# A two-helix minibinder on the sensor-kinase domain of ComD: side-chain changes at the interface

Target, the histidine kinase ComD of the competence regulon from Streptococcus (possibly one domain of it): MDQLTNPILASFLSNRIVGTRSAHIDITINISPKFGEVPLSDLDLYQLLQTSDKAVLKHLRPDTKIHSSYLQMDHSQLFVVELPVLTDSVSKDKELNDLVKTLPNVDYRVGFHEGYLIQIIEVFEPGY

Starting binder, a 63-residue minibinder: MEEEEIEEEEEEYKAIMKALGRIYKRLKDDDDEENQKIVVFLEKIMKKFGEQFKEEVEEEEEQ

Computed backbone of the complex, before any changes:
């Protein structure tokens, strides 16, 4: 079986790689060993991942280098994205922020400095 | 082997910690409130994984 046990996440990453390659975007994805099952329904996970990418990819430019890191924490998983953008400032994406507000175990942070966008999504195990 | 798998896992953690360290360096000197919340968050993560990684390195050097 694949190192990723969640078929929604595996399919999403596969589609992401194909899409970024056809747009000539250099993407690096680092996944921590033993990255666990994300504690969200399949629908919620798909919506979160799709909306998360949409929030970031709207700022893409040609020849952009994207660094993504998926990190397994003791009681949560992190989805961290870093990329250069052309805009002078970036704030939380409205659609993603609205989605996260409907998910009690998800946190969403955005950082921006000198042309770099940082997006961090954390999904907690229920009860933590 | 097993040693090669362990070294590959360490390489994957190192790559993630390097990426987080890069983000930390980008944001640490900025007084934006949201950036500083991320900096504090990253310090916690890197300290946790850095201490674990440091302990593994020290054990190897002693042996």
């Amino acid at each position: 079986m694949d190192q990723l046990t969640n078929p929604i996440l595996a399919s999403f990453l596969s589609n992401r790689i194909v899409g970024t390659r056809s747009a000539h975007i250099d993407i690096t994805i680092n996944i921590s060993p033993k990255f666990g099952e994300v504690p969200l329904s399949d629908l919620d996970l798909y919506q979160l991942l799709q909306t998360s990418d949409k929030a970031v990819l709207k700022h893409l430019r040609p020849d952009t280098k994207i660094h993504s890191s998926y990190l397994q924490m003791d009681h949560s998983q992190l989805f961290v994205v870093e990329l250069p953008v052309l805009t002078d400032s970036v704030s939380k994406d409205k659609e993603l922020n609205d989605l996260v507000k409907t998910l009690p175990n998800v946190d969403y942070r955005v950082g921006f400095h000198e042309g770099y966008l940082i997006q961090i999504i954390e999904v907690f195990e229920p009860g933590y | 082997m097993e040693e090669e798998e362990i070294e590959e896992e360490e390489e994957e953690y190192k790559a993630i910690m390097k990426a987080l360290g890069r983000i930390y360096k980008r944001l640490k000197d900025d007084d934006d409130e949201e950036n500083q919340k991320i900096v504090v968050f990253l310090e916690k993560i890197m300290k946790k994984f850095g201490e674990q990684f440091k302990e593994e390195v020290e054990e190897e050097e002693e042996q």

## The binding site

ComD is the receptor through which streptococci sense their competence peptide. The binder lays two helices across a strand-rich face of the target. Nonpolar target residues (Leu71, Met73, Leu78, Val80, Val110, Ile118, Ile120) form much of this surface, with Glu82, Arg109, Glu122, His67 and His113 among them and Ser32, Pro33, Lys34 and Asp74 in nearby loops.

In the starting design, helix 1 places Ile16 on Asn30, Ile31, Ser32, Ser69 and Leu71, while Arg22 and Arg26 form salt bridges with target Glu82. Helix 2 places Phe41 and Ile45 on the nonpolar strands, and the side chain of Asn35 hydrogen-bonds to the backbone of Phe112. Every structure and every binding outcome below comes from computation; none is an experimental measurement. Each candidate is compared with the baseline, the best design so far.

## Helix 1 and the interhelical loop

Candidate 1 combines Y13W, I16V, A19N and I23R. In the baseline, Tyr13 touches target Ser32, Pro33 and Leu71; Ile16 covers the Asn30–Ser32 segment, Ser69 and Leu71; Ala19 only grazes Ser69; and Ile23 meets Glu82 and Ile118. The four mutations yield a binder predicted to grip the target far less firmly than the baseline, which stays unchanged. No reliable interface is modelled. Placing a charged arginine beside Ile118 may contribute, but the mutations are not separated.

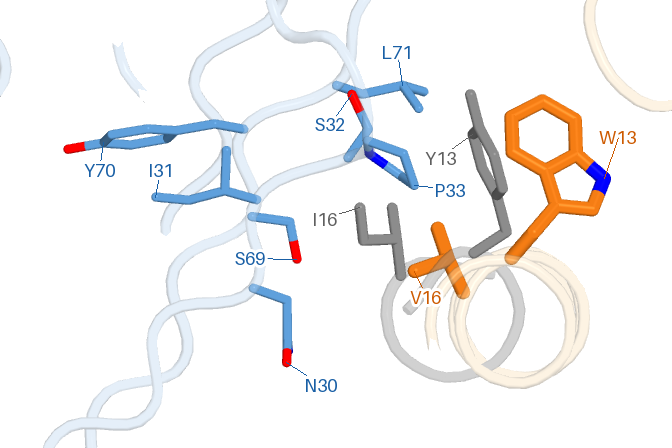
Close-up of Y13W and I16V laid onto the earlier design's pose, with old side chains in gray, new ones in orange and target residues including Asn30, Pro33 and Leu71 in blue. These views use one predicted model apiece and draw its polar contacts as dashes; only those that persist from model to model count as bonds in the text.

Candidate 2 carries D30S and V39A. Asp30, in the loop, rests on target His113; Val39 has no steady target contact. The double mutant is predicted to be a better binder than the baseline and replaces it. Ser30 keeps the His113 contact, and Ala39 still makes none. Elsewhere, Leu42 gains Ile120 and Phe49 gains Ser32, while Tyr13 loses Ser32 and Leu71 and Met17 loses Leu71. These mixed shifts do not explain the gain.

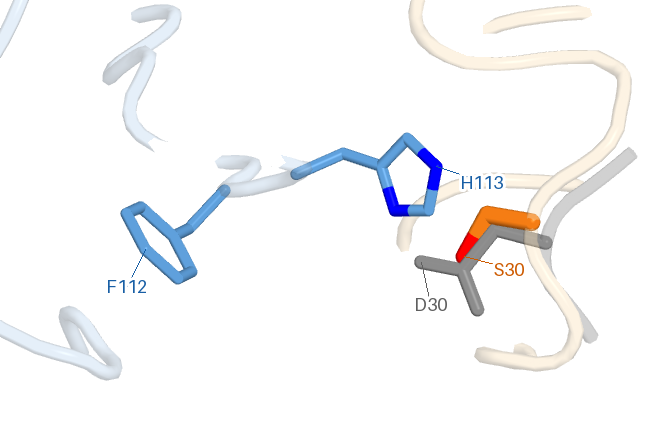
Close-up of D30S beside target Phe112 and His113.

Candidate 3 combines E12Q, R26N, L27V and I38M. Glu12 touches Pro33, Arg26 packs against Glu82 and Tyr116 and forms a salt bridge with Glu82, Leu27 covers Ile118, and Ile38 covers Arg109 and Val110. The computed effect of this set is to weaken binding greatly, so the baseline stands. Gln12 keeps Pro33 and Met38 adds Ile118 and Ile120, but Val27 has only marginal contacts. Asn26 now bonds through its backbone to His113 and no longer meets Glu82; losing that charge pair is a likely part of the cost.

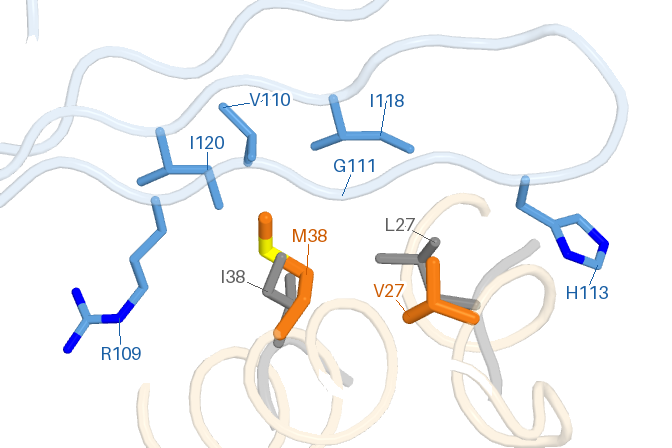
Close-up of L27V and I38M near target Arg109, Val110, His113, Ile118 and Ile120.

## The nonpolar strands beneath both helices

Candidate 4 pairs I16Y with F49W. Ile16 sits on Asn30, Ile31, Ser32 and Leu71, and Phe49 on Ser32 and Leu71. Predicted binding trails that of the baseline by a wide margin, and the baseline is kept. The model offers no trustworthy placement for either new side chain. Tyrosine is bulkier and more polar than isoleucine, which may suit this contact poorly.

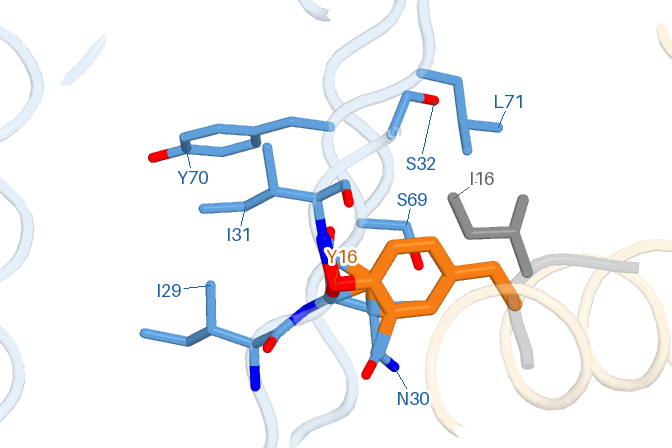
Close-up of I16Y near target Asn30, Ile31, Ser32, Ser69 and Leu71.

Candidate 5 pairs F41H with F49Q. Phe41 covers Leu78, Arg109 and Ile120; Phe49 again covers Ser32 and Leu71. The modelled affinity falls far below that of the baseline, which remains in place. No dependable interface emerges. Both mutations exchange a nonpolar aromatic ring for a more polar side chain, a plausible handicap over Leu78, Ile120 and Leu71.

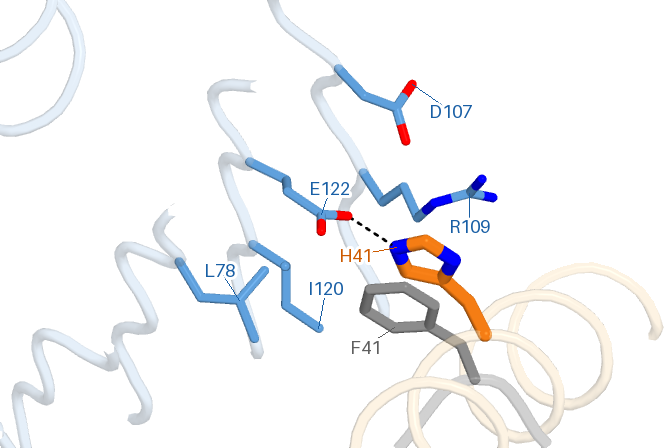
Close-up of F41H near target Leu78, Arg109, Ile120 and Glu122.

Candidate 6 carries R26V and E56Q. Arg26 pairs with Glu82 and touches Tyr116, whereas Glu56 only skims Lys34. This binder is predicted to grip the target far less firmly than the baseline, which is retained. Its contacts cannot be read with confidence. Valine has no charge to offer Glu82, which probably matters more than a change at the marginal position 56.

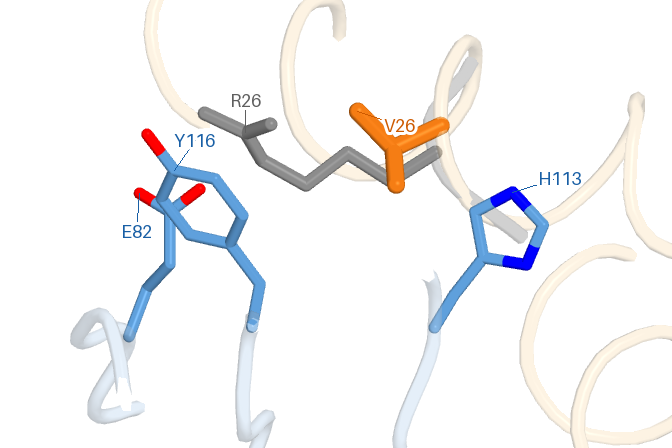
Close-up of R26V near target Glu82, His113 and Tyr116.

Candidate 7 carries F41Y and I45L. Phe41 contacts Leu78, Arg109 and Ile120, and Ile45 contacts Met73 and Leu78. The variant is predicted to be a worse binder than the baseline, which stands. Tyr41 hydrogen-bonds to Glu122 but gives up Ile120, while Leu45 adds Leu71. The side chain of Glu12 gains a hydrogen bond to the backbone of Ile31, but Tyr13 loses Pro33, and Ile16 and Phe49 both lose Ser32. The new polar contacts may not repay the lost packing.

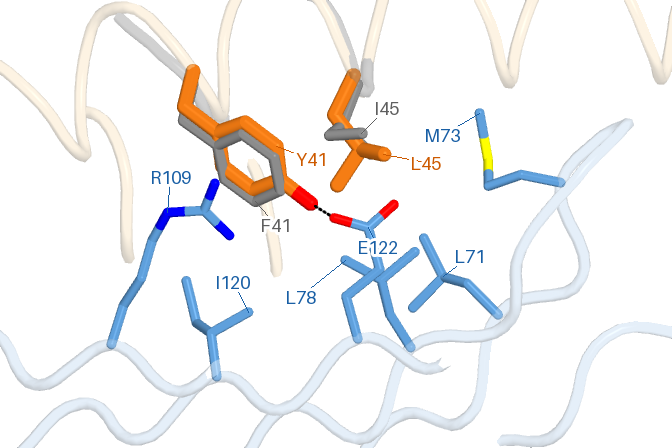
Close-up of F41Y and I45L near target Leu71, Met73, Leu78, Ile120 and Glu122.

## The Glu82 charge pair and its surroundings

Candidate 8 joins I16Y with R26K. Ile16 covers Asn30, Ile31, Ser32 and Leu71; Arg26 packs on Glu82 and Tyr116 and holds its salt bridge. The computed effect is again to weaken binding greatly, and the baseline does not change. No firm pose is available. Because lysine keeps the positive charge, the bulkier, more polar Tyr16 is a reasonable suspect, though neither mutation is tested alone.

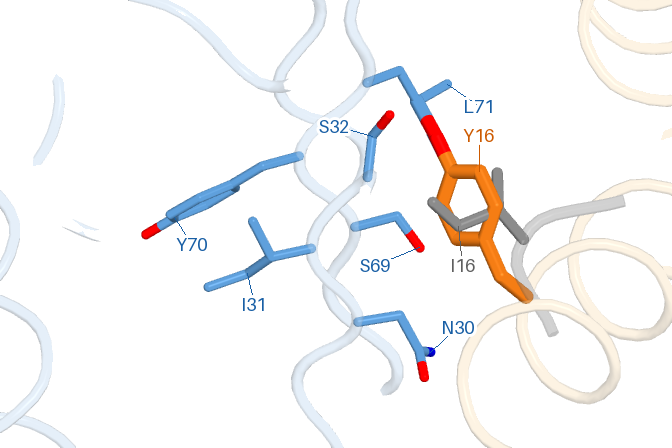
Close-up of I16Y near target Asn30, Ile31, Ser32, Ser69 and Leu71.

Candidate 9 combines R26N, L27F, F49N and E56I. Arg26 pairs with Glu82, Leu27 covers Ile118, Phe49 covers Ser32 and Leu71, and Glu56 lies at the edge near Lys34. Predicted binding trails far behind that of the baseline, which is kept. The model does not settle on an interface. Uncharged Asn26 cannot restore the salt bridge, one likely factor among four mutations.

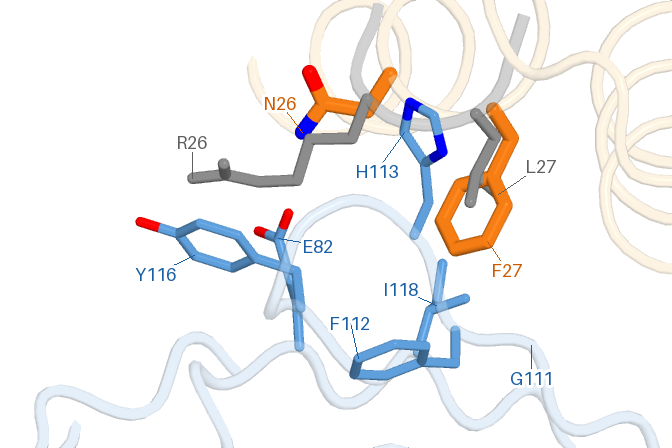
Close-up of R26N and L27F near target Glu82, His113, Tyr116 and Ile118.

Candidate 10 combines A19D, I23M and I45A. Ala19 grazes His67 and Ser69, Ile23 packs on Glu82 and Ile118, and Ile45 on Met73 and Leu78. The modelled affinity trails that of the baseline, which remains. Asp19 hydrogen-bonds to Asn30 and packs on His67, and Met23 adds Val80, but Ala45 loses Leu78. Leu20 trades Val80 for Leu71, Lys48 gains a salt bridge with Asp74, Arg22 loses packing on Glu82, and Phe41 loses Arg109. The smaller side chain at 45 may outweigh the gains.

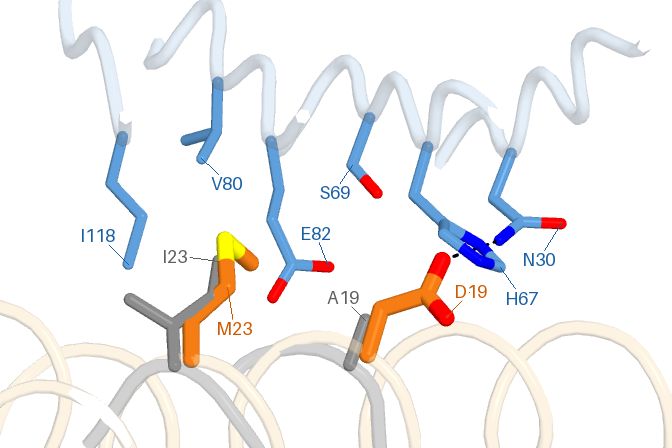
Close-up of A19D and I23M near target Asn30, His67, Val80, Glu82 and Ile118.

Candidate 11 combines A15T, R22L and I23V. Ala15 only brushes Asn30, Arg22 packs on and forms a salt bridge with Glu82, and Ile23 meets Glu82 and Ile118. The result is predicted to grip the target less firmly than the baseline, which stays. Thr15 and Val23 keep the earlier contacts, but Leu22 has only a faint touch on Glu82. Leu20 gains Leu71 and Leu27 gains Gly111, while Phe41 loses Ile120. The missing charge pair at 22 is a likely cause.

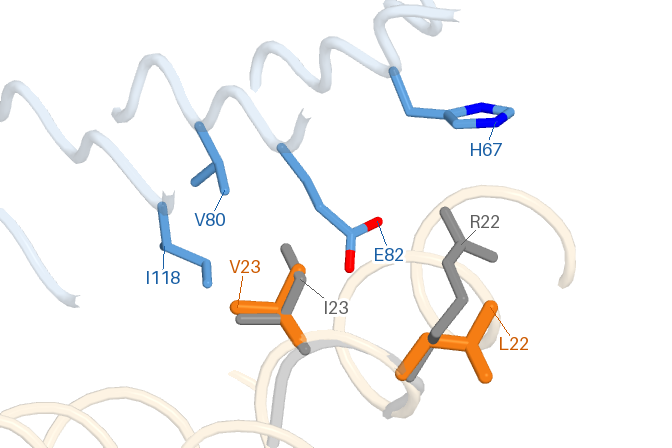
Close-up of R22L and I23V near target His67, Val80, Glu82 and Ile118.

Candidate 12 combines E12T, A15Q, R26F and I38L. Glu12 touches Pro33, Ala15 brushes Asn30, Arg26 pairs with Glu82 and packs on Tyr116, and Ile38 covers Arg109 and Val110. The variant is predicted to be a far worse binder than the baseline, which stands. No interface can be assigned securely. Phenylalanine cannot replace the charge opposite Glu82, though the other three mutations may also contribute.

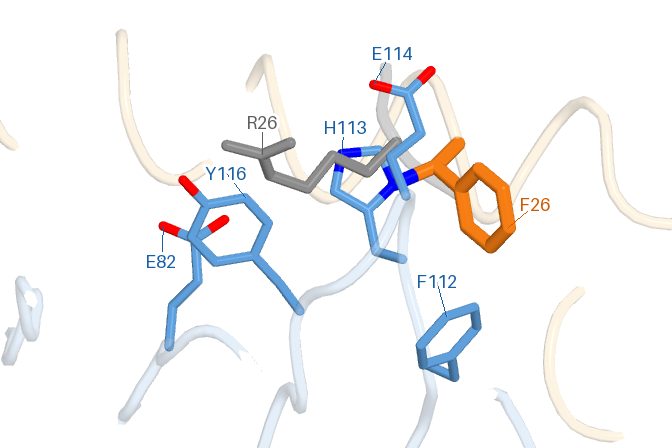
Close-up of R26F near target Glu82, His113 and Tyr116.

## The Ser32–Leu71 edge and the centre of helix 1

Candidate 13 pairs Y13H with F49E. Tyr13 packs on Pro33, and Phe49 on Ser32 and Leu71. The computed effect is to weaken binding, leaving the baseline as it is. His13 has no steady target contact, and Glu49 barely reaches Gln72. Glu12 gains its bond to the Ile31 backbone, Ala15 gains Asn30 and Lys48 pairs with Asp74, while Leu42 loses Ile120. Losing two aromatic contacts plausibly costs more than these gains return.

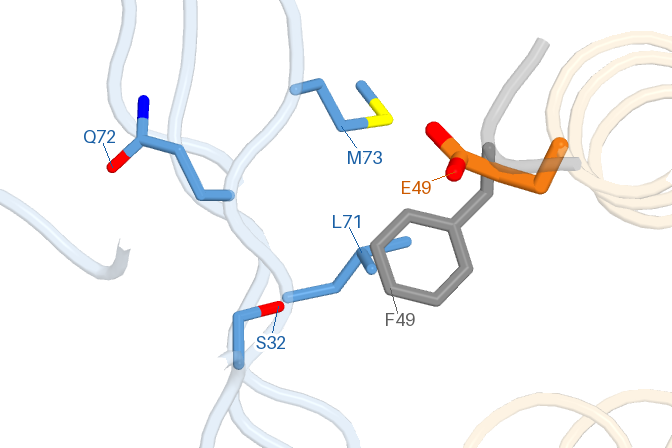
Close-up of F49E near target Ser32, Leu71, Gln72 and Met73.

Candidate 14 carries I23M and E56L. Ile23 covers Glu82 and Ile118; Glu56 merely approaches Lys34. Predicted binding surpasses that of the baseline, and this candidate takes its place. Met23 keeps both contacts and adds Val80, while Leu56 has no steady contact. Ala19 gains His67 and Lys48 pairs with Asp74, whereas Ile16 loses Asn30, Leu20 loses Val80 and Leu42 loses Ile120. The longer nonpolar methionine probably helps by covering Val80.

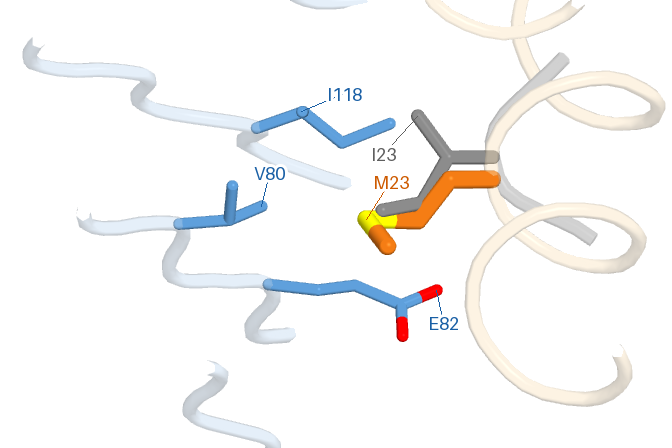
Close-up of I23M near target Val80, Glu82 and Ile118.

Candidate 15 combines A15S, A19D, E34D and F49E. Ala15 brushes Asn30, Ala19 packs on His67, Glu34 skims Arg109 and Val110, and Phe49 covers Ser32 and Leu71. The modelled affinity exceeds that of the baseline, so this becomes the new one. Asp19 keeps His67 and hydrogen-bonds to Asn30; Glu49 keeps Leu71 and hydrogen-bonds to Ser32. Ser15 still only brushes Asn30, and Asp34 touches nothing steadily. Ile16 regains Asn30, Leu20 gains Leu71 and Arg22 bonds to His67, though Arg26 loses packing on Glu82. The added polar pairings may account for the gain.

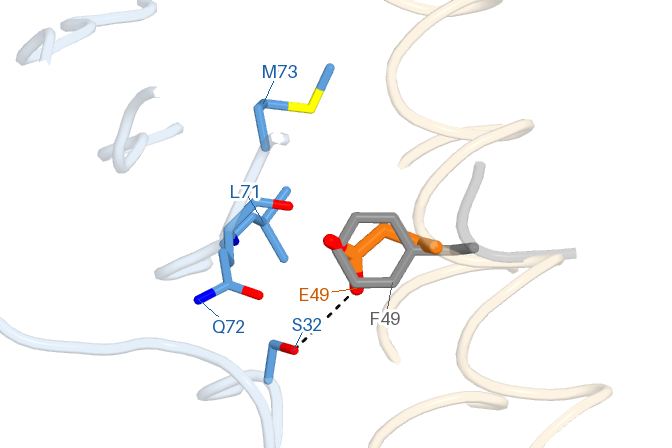
Close-up of F49E near target Ser32, Leu71, Gln72 and Met73.

## Helix 2 and its polar rim

Candidate 16 carries K44R and F53Y. Lys44 packs on Met73; Phe53 has no steady target contact. This binder is predicted to grip the target about as firmly as the baseline, which is retained. Arg44 touches Met73 only lightly, and Tyr53 remains without contact. Both mutations are conservative, consistent with the small effect.

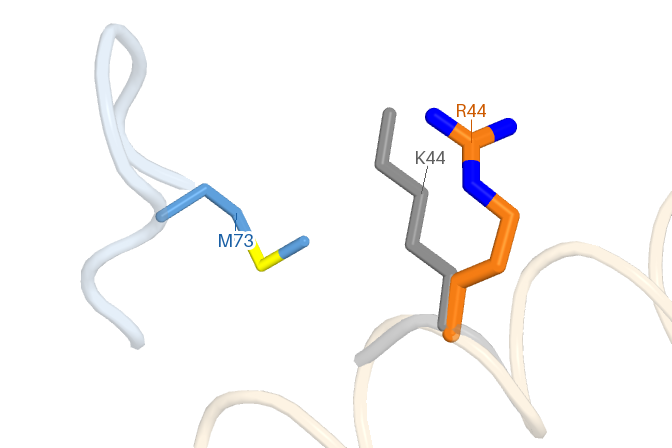
Close-up of K44R near target Met73.

Candidate 17 combines I16R, L42A, I45Q and Q52M. Ile16 covers Asn30, Ser32 and Leu71, Leu42 skims Ile120, Ile45 covers Met73 and Leu78, and Gln52 hydrogen-bonds to Ser32 and packs on Lys34. The variant is predicted to be a far worse binder than the baseline, which stays. Arg16 only grazes Ser32 and Gln72, Ala42 touches nothing steadily, Gln45 loses Leu78, and Met52 merely nears Asp74. Ser15 bonds to Asn30 and Ile38 gains Ile120, but Glu9 and Tyr13 lose Pro33 and Glu12 loses its bond to Ile31. Polar replacements at 16 and 45 probably forfeit nonpolar packing.

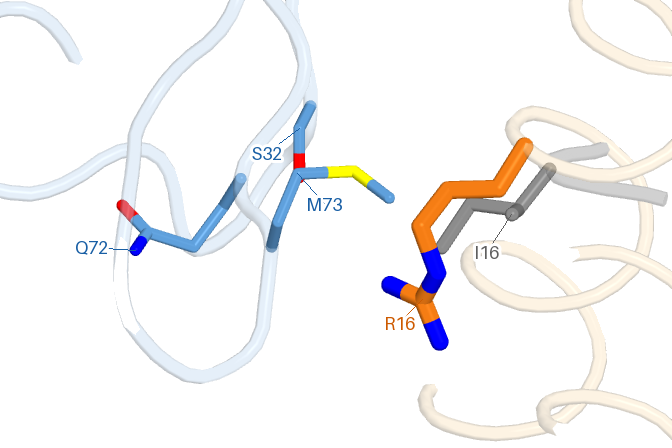
Close-up of I16R near target Ser32, Gln72 and Met73, with the old binder laid onto the new pose.

## Helix 1 from Pro33 to Glu82

Candidate 18 pairs R22H with M23Y. Arg22 packs on His67 and Glu82, hydrogen-bonds to His67 and forms a salt bridge with Glu82; Met23 covers Val80, Glu82 and Ile118. The computed effect is to weaken binding greatly, and the baseline remains. His22 keeps only Glu82, through packing and a hydrogen bond. Tyr23 retains the methionine's contacts and adds His67 and Ser69, including a hydrogen bond to Ser69. Asp19 also bonds to Ser69 and Arg26 packs on Glu82 again, yet Glu9 and Tyr13 lose Pro33 and Glu12 loses its bond to Ile31. Tyrosine's bulk may disturb the helix's fit despite its extra contacts.

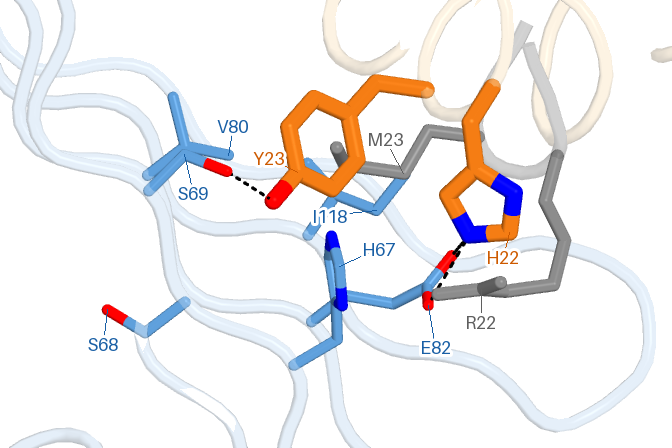
Close-up of R22H and M23Y near target His67, Ser69, Val80, Glu82 and Ile118.

Candidate 19 combines E10K, E12L and D29K. Glu12 hydrogen-bonds through its side chain to the backbone of Ile31; Glu10 and Asp29 have no steady contact. Predicted binding surpasses that of the baseline, and this candidate replaces it. Leu12 packs on Asn30 and Pro33, Lys10 remains without contact, and Lys29 barely meets His113. Arg22 loses its hydrogen bond to His67. Nonpolar leucine plausibly suits Pro33, although the two charge reversals may also contribute.

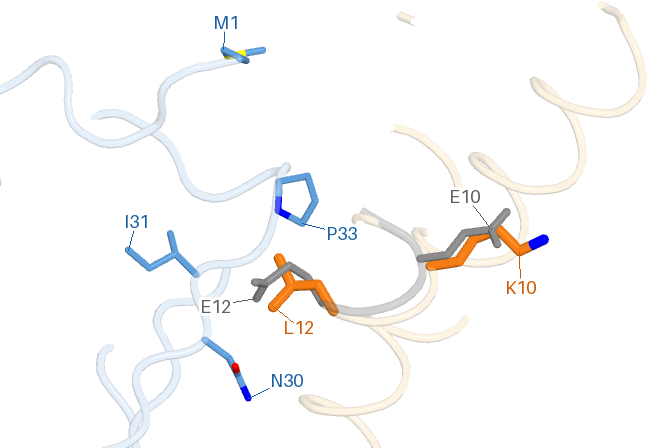
Close-up of E10K and E12L near target Asn30, Ile31 and Pro33.

## The best design and what this target favors

Candidate 19 is the best design overall, predicted to bind far better than the starting binder.

Final binder: MEEEEIEEEKELYKSIMKDLGRMYKRLKKSDDEDNQKIAVFLEKIMKKEGEQFKELVEEEEEQ

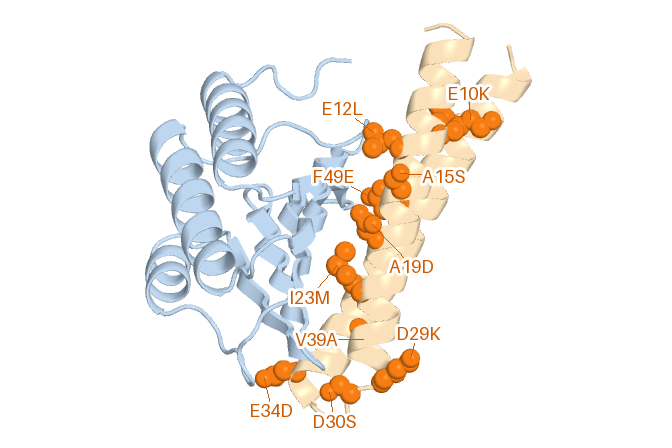
The whole final complex, with the target in pale blue, the binder in pale orange and the side chains that differ from the start as orange spheres.

The predictions favor a nonpolar core flanked by matched charges. On helix 1, Ile16 is the choice to keep over Asn30, Ser32 and Leu71: every set replacing it with valine, tyrosine or arginine fares far worse, though always alongside other mutations. At position 23, methionine reaches Val80, Glu82 and Ile118 and appears in the improved designs, but it does not rescue a set that also shrinks Ile45. Sets with arginine, valine or tyrosine there do worse. Leu12 looks favorable against Pro33.

Glu82 calls for positive charge. Arg22 and Arg26 both pair with it, and every set replacing either one loses predicted binding. Even lysine at 26 appears in a failed set, although Tyr16 accompanies it.

On helix 2, the predictions favor Phe41 and Ile45 over Met73, Leu78 and Ile120; the more polar or smaller replacements tried there, and even leucine at 45, all come in weaker sets. Asn35, never varied, bonds to the Phe112 backbone, and Lys48 answers Asp74.

The rim accepts more polarity. Asp19 can serve His67 and Asn30, and Glu49 can serve Ser32 and Leu71, but each also appears in a weaker set, so context matters. The main things to avoid are polar or oversized side chains at 16, loss of positive charge opposite Glu82, and trimming of the nonpolar contacts at 41 and 45. Because most mutations were tested together, these are preferences rather than proven single-residue effects.